Client: The target is bacterial glutaredoxin, with this sequence: MSESAQNDVPQSETAAGESDQAEVQAFIRETVTAHTVVLFMKGTAQFPQCGFSARAIQVLKECGVGQLVTVNVLDDPEVRQGVKDFSNWPTIPQLYVKGEFVGGTDVMNEMHTKGELAELLKEAGAVG

The starting minibinder is: MSLKEFEERIKEIGQKGSEEERQRAIERMKELAEKNPEVRKVAGGMSAEEVARETFRAATVGEYTKKHSKYARLIYEQYMKEANQ

Consultant: All structures and effects on binding here are computed, not measured, and reflect how a structure prediction model rates the interface.

Client: What does mutating the binder's lysine 4 to arginine do?

Consultant: Predicted affinity stays about the same. Lys4, in helix 1, rests against the target's Ala34 and hydrogen-bonds to its Thr36. Arginine keeps the packing but drops the hydrogen bond, which suggests that bond is dispensable. The starting design remains the incumbent, the best so far and the base for the next mutant.

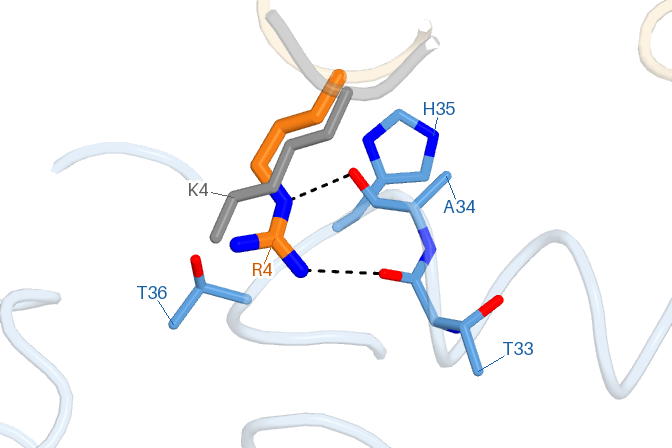
Lysine 4 (gray) to arginine (orange), with target residues Thr33 to Thr36 in blue. The close-ups each come from a single predicted structure, whose polar contacts are dashed; the discussion ignores those that don't recur across predictions.

Client: What about glutamate 63 to phenylalanine?

Consultant: Computed binding goes down, so glutamate stays. Glu63 sits in a binder loop and touches the target's Thr44. With phenylalanine, the binder cannot be placed reliably, leaving no trustworthy contacts to explain the drop.

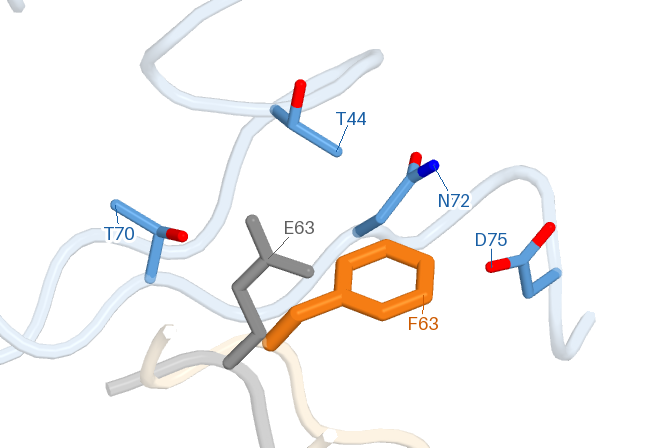
Glutamate 63 to phenylalanine, with the target's Thr44, Thr70, Asn72 and Asp75.

Client: And valine 39 to isoleucine?

Consultant: The predicted effect is neutral. This position in the binder's helix 3 makes no lasting contact with the target as either residue. The incumbent stands.

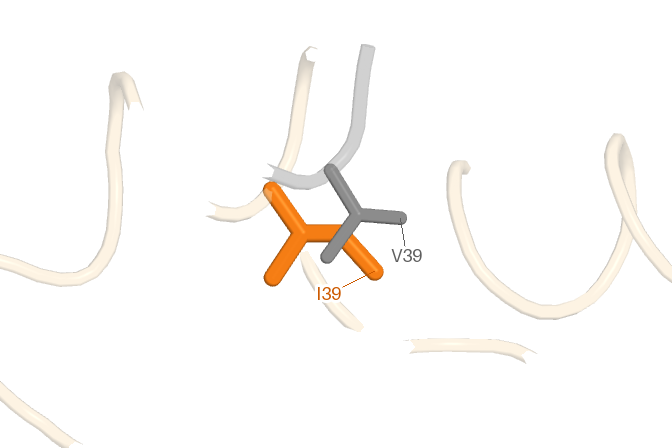
Valine 39 to isoleucine, with no target residue near enough to show.

Client: How does glycine 62 to tryptophan fare?

Consultant: It is predicted to weaken binding and is set aside. Gly62, in the binder's loop, forms a backbone-to-backbone hydrogen bond with the target's Thr70. The mutant's placement is uncertain, so I can only infer that a bulky ring fits poorly where two backbones come so close.

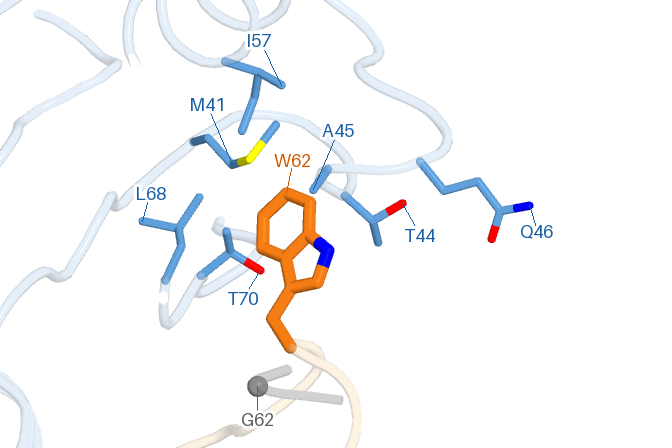
Glycine 62 to tryptophan, overlaid on the incumbent's pose, with target residues including Thr44, Leu68 and Thr70.

Client: What happens with glutamate 7 to leucine?

Consultant: Predicted affinity is much higher. Glu7, in helix 1, both hydrogen-bonds to the target's His35 and lies against it, while leucine keeps only the packing. A nonpolar side chain probably covers the ring without the cost of stripping water from a charge. This mutant becomes the incumbent.

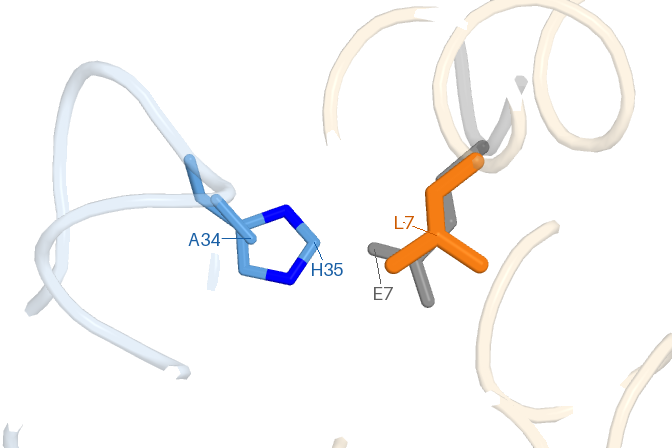
Glutamate 7 to leucine, beside the target's Ala34 and His35.

Client: And serine 69 to methionine?

Consultant: Computed binding goes up sharply. Ser69, in helix 5, touches only Phe27 on the target, whereas methionine also reaches Glu30 and Thr31. Its long, flexible side chain seems to fill space along that target helix that serine leaves open. Met69 joins Leu7 in the incumbent.

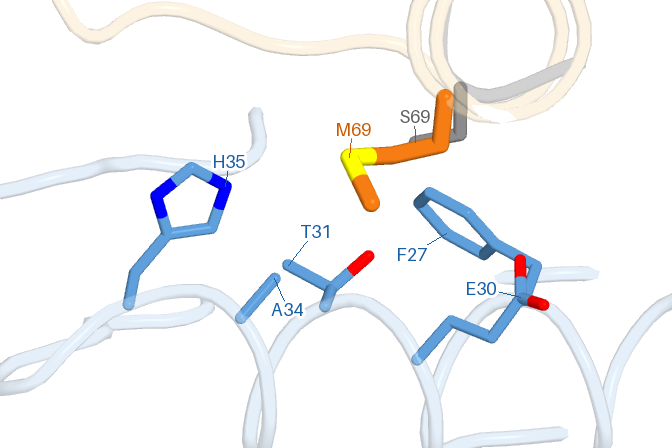
Serine 69 to methionine, with target residues including Phe27, Glu30 and Thr31.

Client: What does lysine 70 to histidine do?

Consultant: Predicted affinity hardly moves, and lysine stays. Lys70, in helix 5, forms a salt bridge with the target's Glu23, while histidine finds no stable partner. The bridge from binder Lys66 to target Asp76 also disappears. Both may be worth little because water competes for the charges.

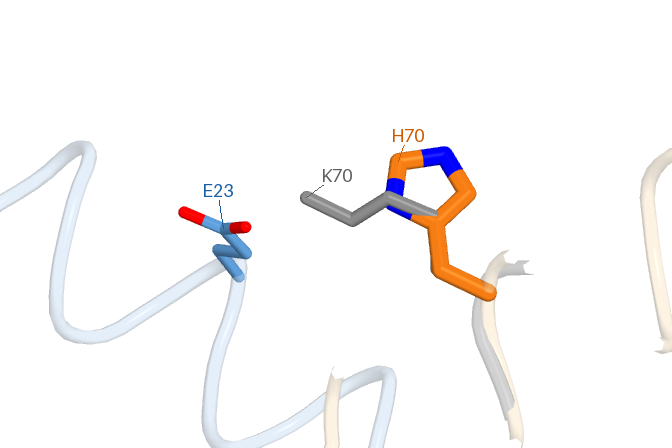
Lysine 70 to histidine, with the target's Glu23.

Client: How about glutamine 15 to lysine?

Consultant: Computed binding is essentially unchanged. Neither side chain at this helix 1 position engages the target consistently here, and the incumbent keeps glutamine.

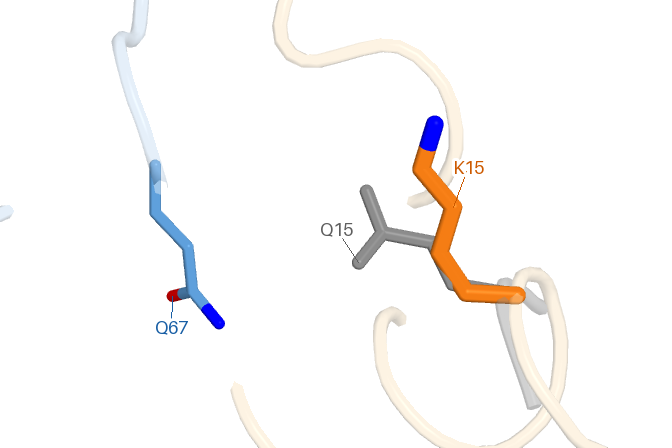
Glutamine 15 to lysine, with the target's Gln67.

Client: And glutamate 63 to tyrosine?

Consultant: That is predicted to destabilize the complex severely. Glutamate's packing against the target's Thr44 gives way to a glancing contact with its Thr70. Given the phenylalanine result, this loop position appears unsuited to aromatic rings. Glu63 stays.

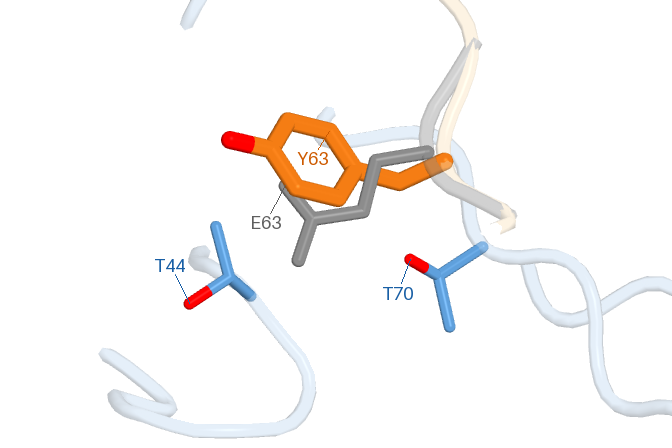
Glutamate 63 to tyrosine, with the target's Thr44 and Thr70.

Client: What comes of lysine 66 to valine?

Consultant: The predicted effect is about neutral, although the interface rearranges. Lys66, in helix 5, lies against the target's Phe27 and Val79 and forms salt bridges with its Asp76 and Glu78. Valine gives up the bridges, nestles among the target's Phe27, Val73, Asp76 and Val79, and hydrogen-bonds through its backbone to Asn72 and Asp75.

Nearby, binder Tyr64 and Lys67 gain backbone hydrogen bonds, and Met69 trades the target's Glu30 for His35. Binder Glu63 leaves target Thr44, and Lys70 loses its salt bridge. Gains and losses seem to cancel, and the incumbent is retained.

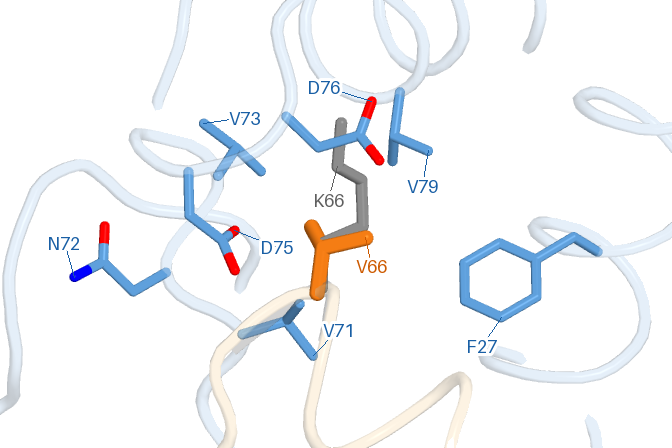
Lysine 66 to valine, with the old binder overlaid on the new pose and target residues including Phe27, Asn72, Asp76 and Val79.

Client: What about leucine 3 to arginine?

Consultant: Predicted affinity is far lower, so leucine stays. Leu3, in helix 1, sits against the target's Ala34. Arginine only grazes that residue and Glu30, and the binder's Arg73 stops packing against Glu30 as well. Alanine's small nonpolar surface is probably a poor partner for a long, charged side chain.

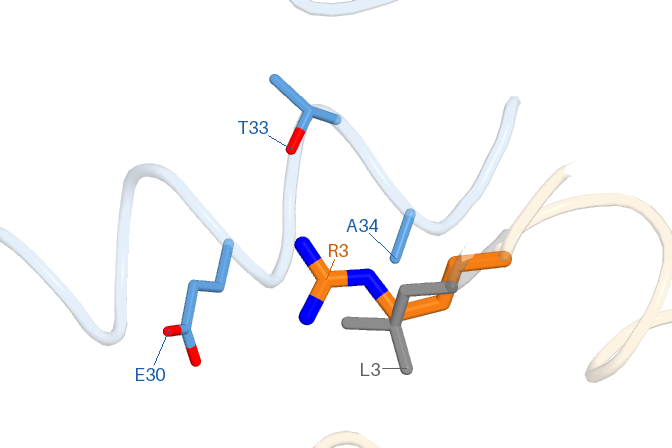
Leucine 3 to arginine, with the target's Glu30, Thr33 and Ala34.

Client: And glutamate 8 to aspartate?

Consultant: Computed binding holds level, and the mutation is not kept. Glu8, in helix 1, just brushes the target's Thr36, and the shorter aspartate makes no regular contact. Binder Lys4 loses its hydrogen bond to Thr36, again at no evident cost.

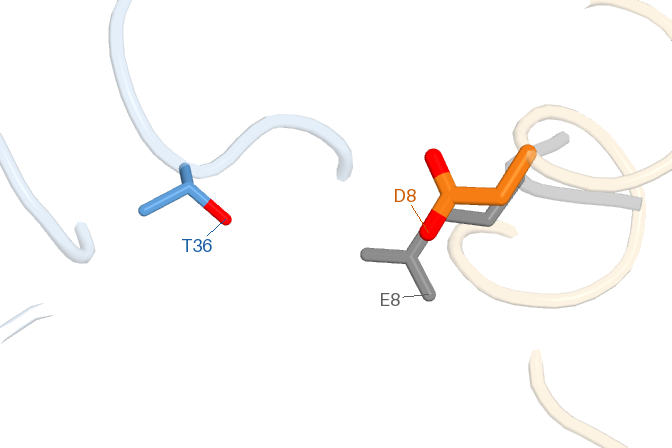
Glutamate 8 to aspartate, with the target's Thr36.

Client: How does lysine 66 to isoleucine do?

Consultant: It is predicted to weaken binding greatly, so Lys66 remains. Lysine's salt bridges and its packing against the target's Phe27 and Val79 are gone, replaced only by contact with Val71. Valine also lacks the bridges, so charge alone cannot explain this. The slightly larger isoleucine may be unable to adopt valine's compensating arrangement.

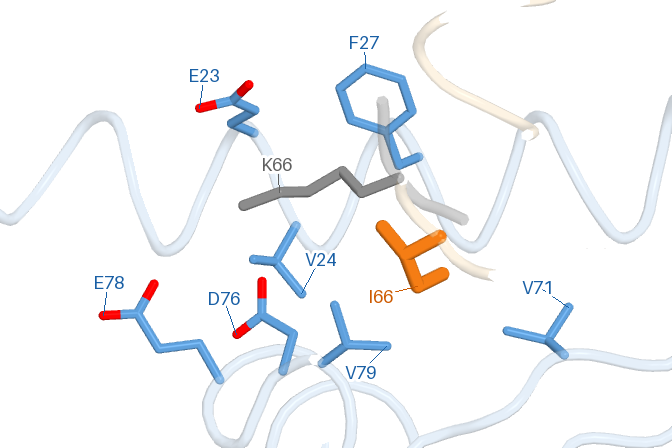
Lysine 66 to isoleucine, with target residues including Phe27, Val71, Asp76 and Glu78.

Client: What about glycine 62 to phenylalanine?

Consultant: The predicted effect is strongly negative. The backbone bond to the target's Thr70 survives and the ring meets its Gln67, Leu68 and Val69, but binder Leu7 comes away from target His35. Bulk here may displace the binder, which would also fit the tryptophan result. Glycine is retained.

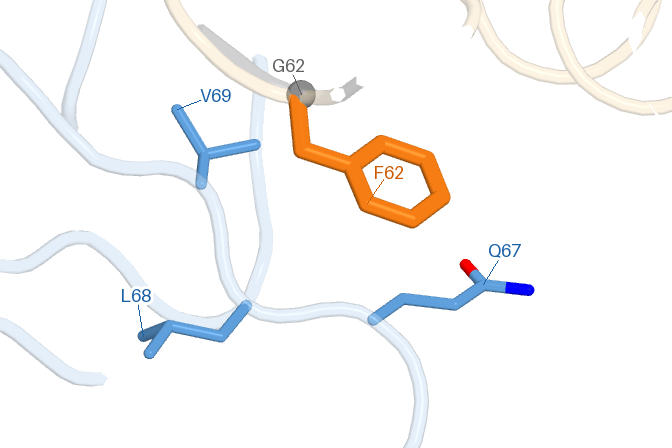
Glycine 62 to phenylalanine, with the target's Gln67, Leu68 and Val69.

Client: And lysine 11 to arginine?

Consultant: This mutation is predicted to stabilize the complex. Lys11, in helix 1, scarcely reaches the target's Gln67. Arginine lies against that residue and hydrogen-bonds to it, and also bonds to the backbone of Gln67 and Leu68. Its broad guanidinium group can donate in several directions, which probably suits this target loop. Arg11 enters the incumbent.

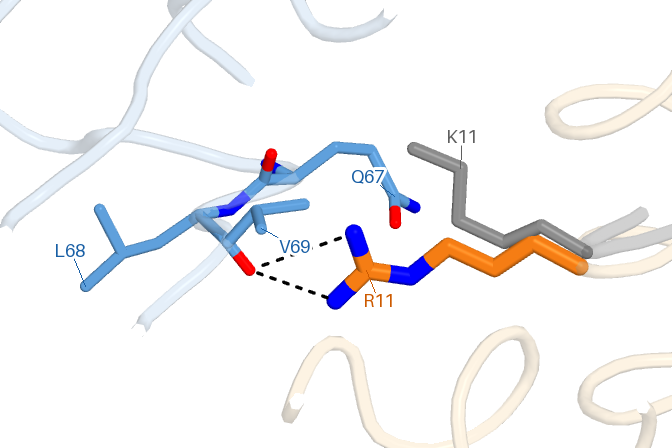
Lysine 11 to arginine, with the target's Gln67, Leu68 and Val69.

Client: What does lysine 4 to tyrosine do?

Consultant: Computed binding goes down, and lysine stays. Tyrosine still touches the target's Ala34 but loses the bond to Thr36, while binder Arg11 loses its bond to the backbone of target Gln67. Other mutants shed the Thr36 bond harmlessly, so the disturbance at Arg11 is the likelier cause.

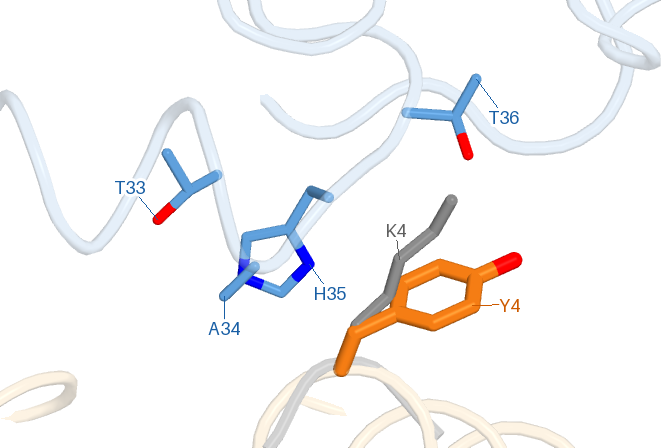
Lysine 4 to tyrosine, with target residues Thr33 to Thr36.

Client: Which design comes out best overall?

Consultant: The one combining glutamate 7 to leucine, serine 69 to methionine and lysine 11 to arginine. Its predicted affinity is much higher than the starting design's, and its interface is modelled with confidence. Its sequence is: MSLKEFLERIREIGQKGSEEERQRAIERMKELAEKNPEVRKVAGGMSAEEVARETFRAATVGEYTKKHMKYARLIYEQYMKEANQ

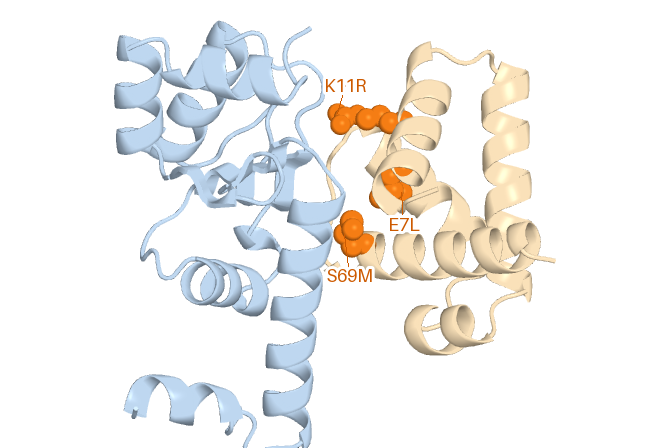
The final complex, with the target pale blue, the binder pale orange and side chains that differ from the start as orange spheres.

Client: So what does this target want from a binder?

Consultant: The predictions favor nonpolar side chains along the target's surface from Phe27 to His35: methionine at binder position 69 against Phe27, Glu30 and Thr31, leucine at 7 against His35, and leucine at 3 against Ala34. They also favor arginine at 11, donating hydrogen bonds to the target's loop at Gln67 and Leu68.

In the best model, binder Gly62 and Tyr64 pair their backbones with the target's Thr70, and Arg73 forms a salt bridge with its Glu30, though Tyr64 and Arg73 are untested by mutation. Binder position 66 accepts lysine or valine, both of which reach the target's Phe27.

The predictions argue against aromatic rings at binder positions 62 and 63, arginine at 3, tyrosine at 4 and isoleucine at 66. The hydrogen bond from Lys4 and the salt bridge from Lys70 appear expendable, whereas new contacts seem a poor trade when they pull Leu7 off the target's His35.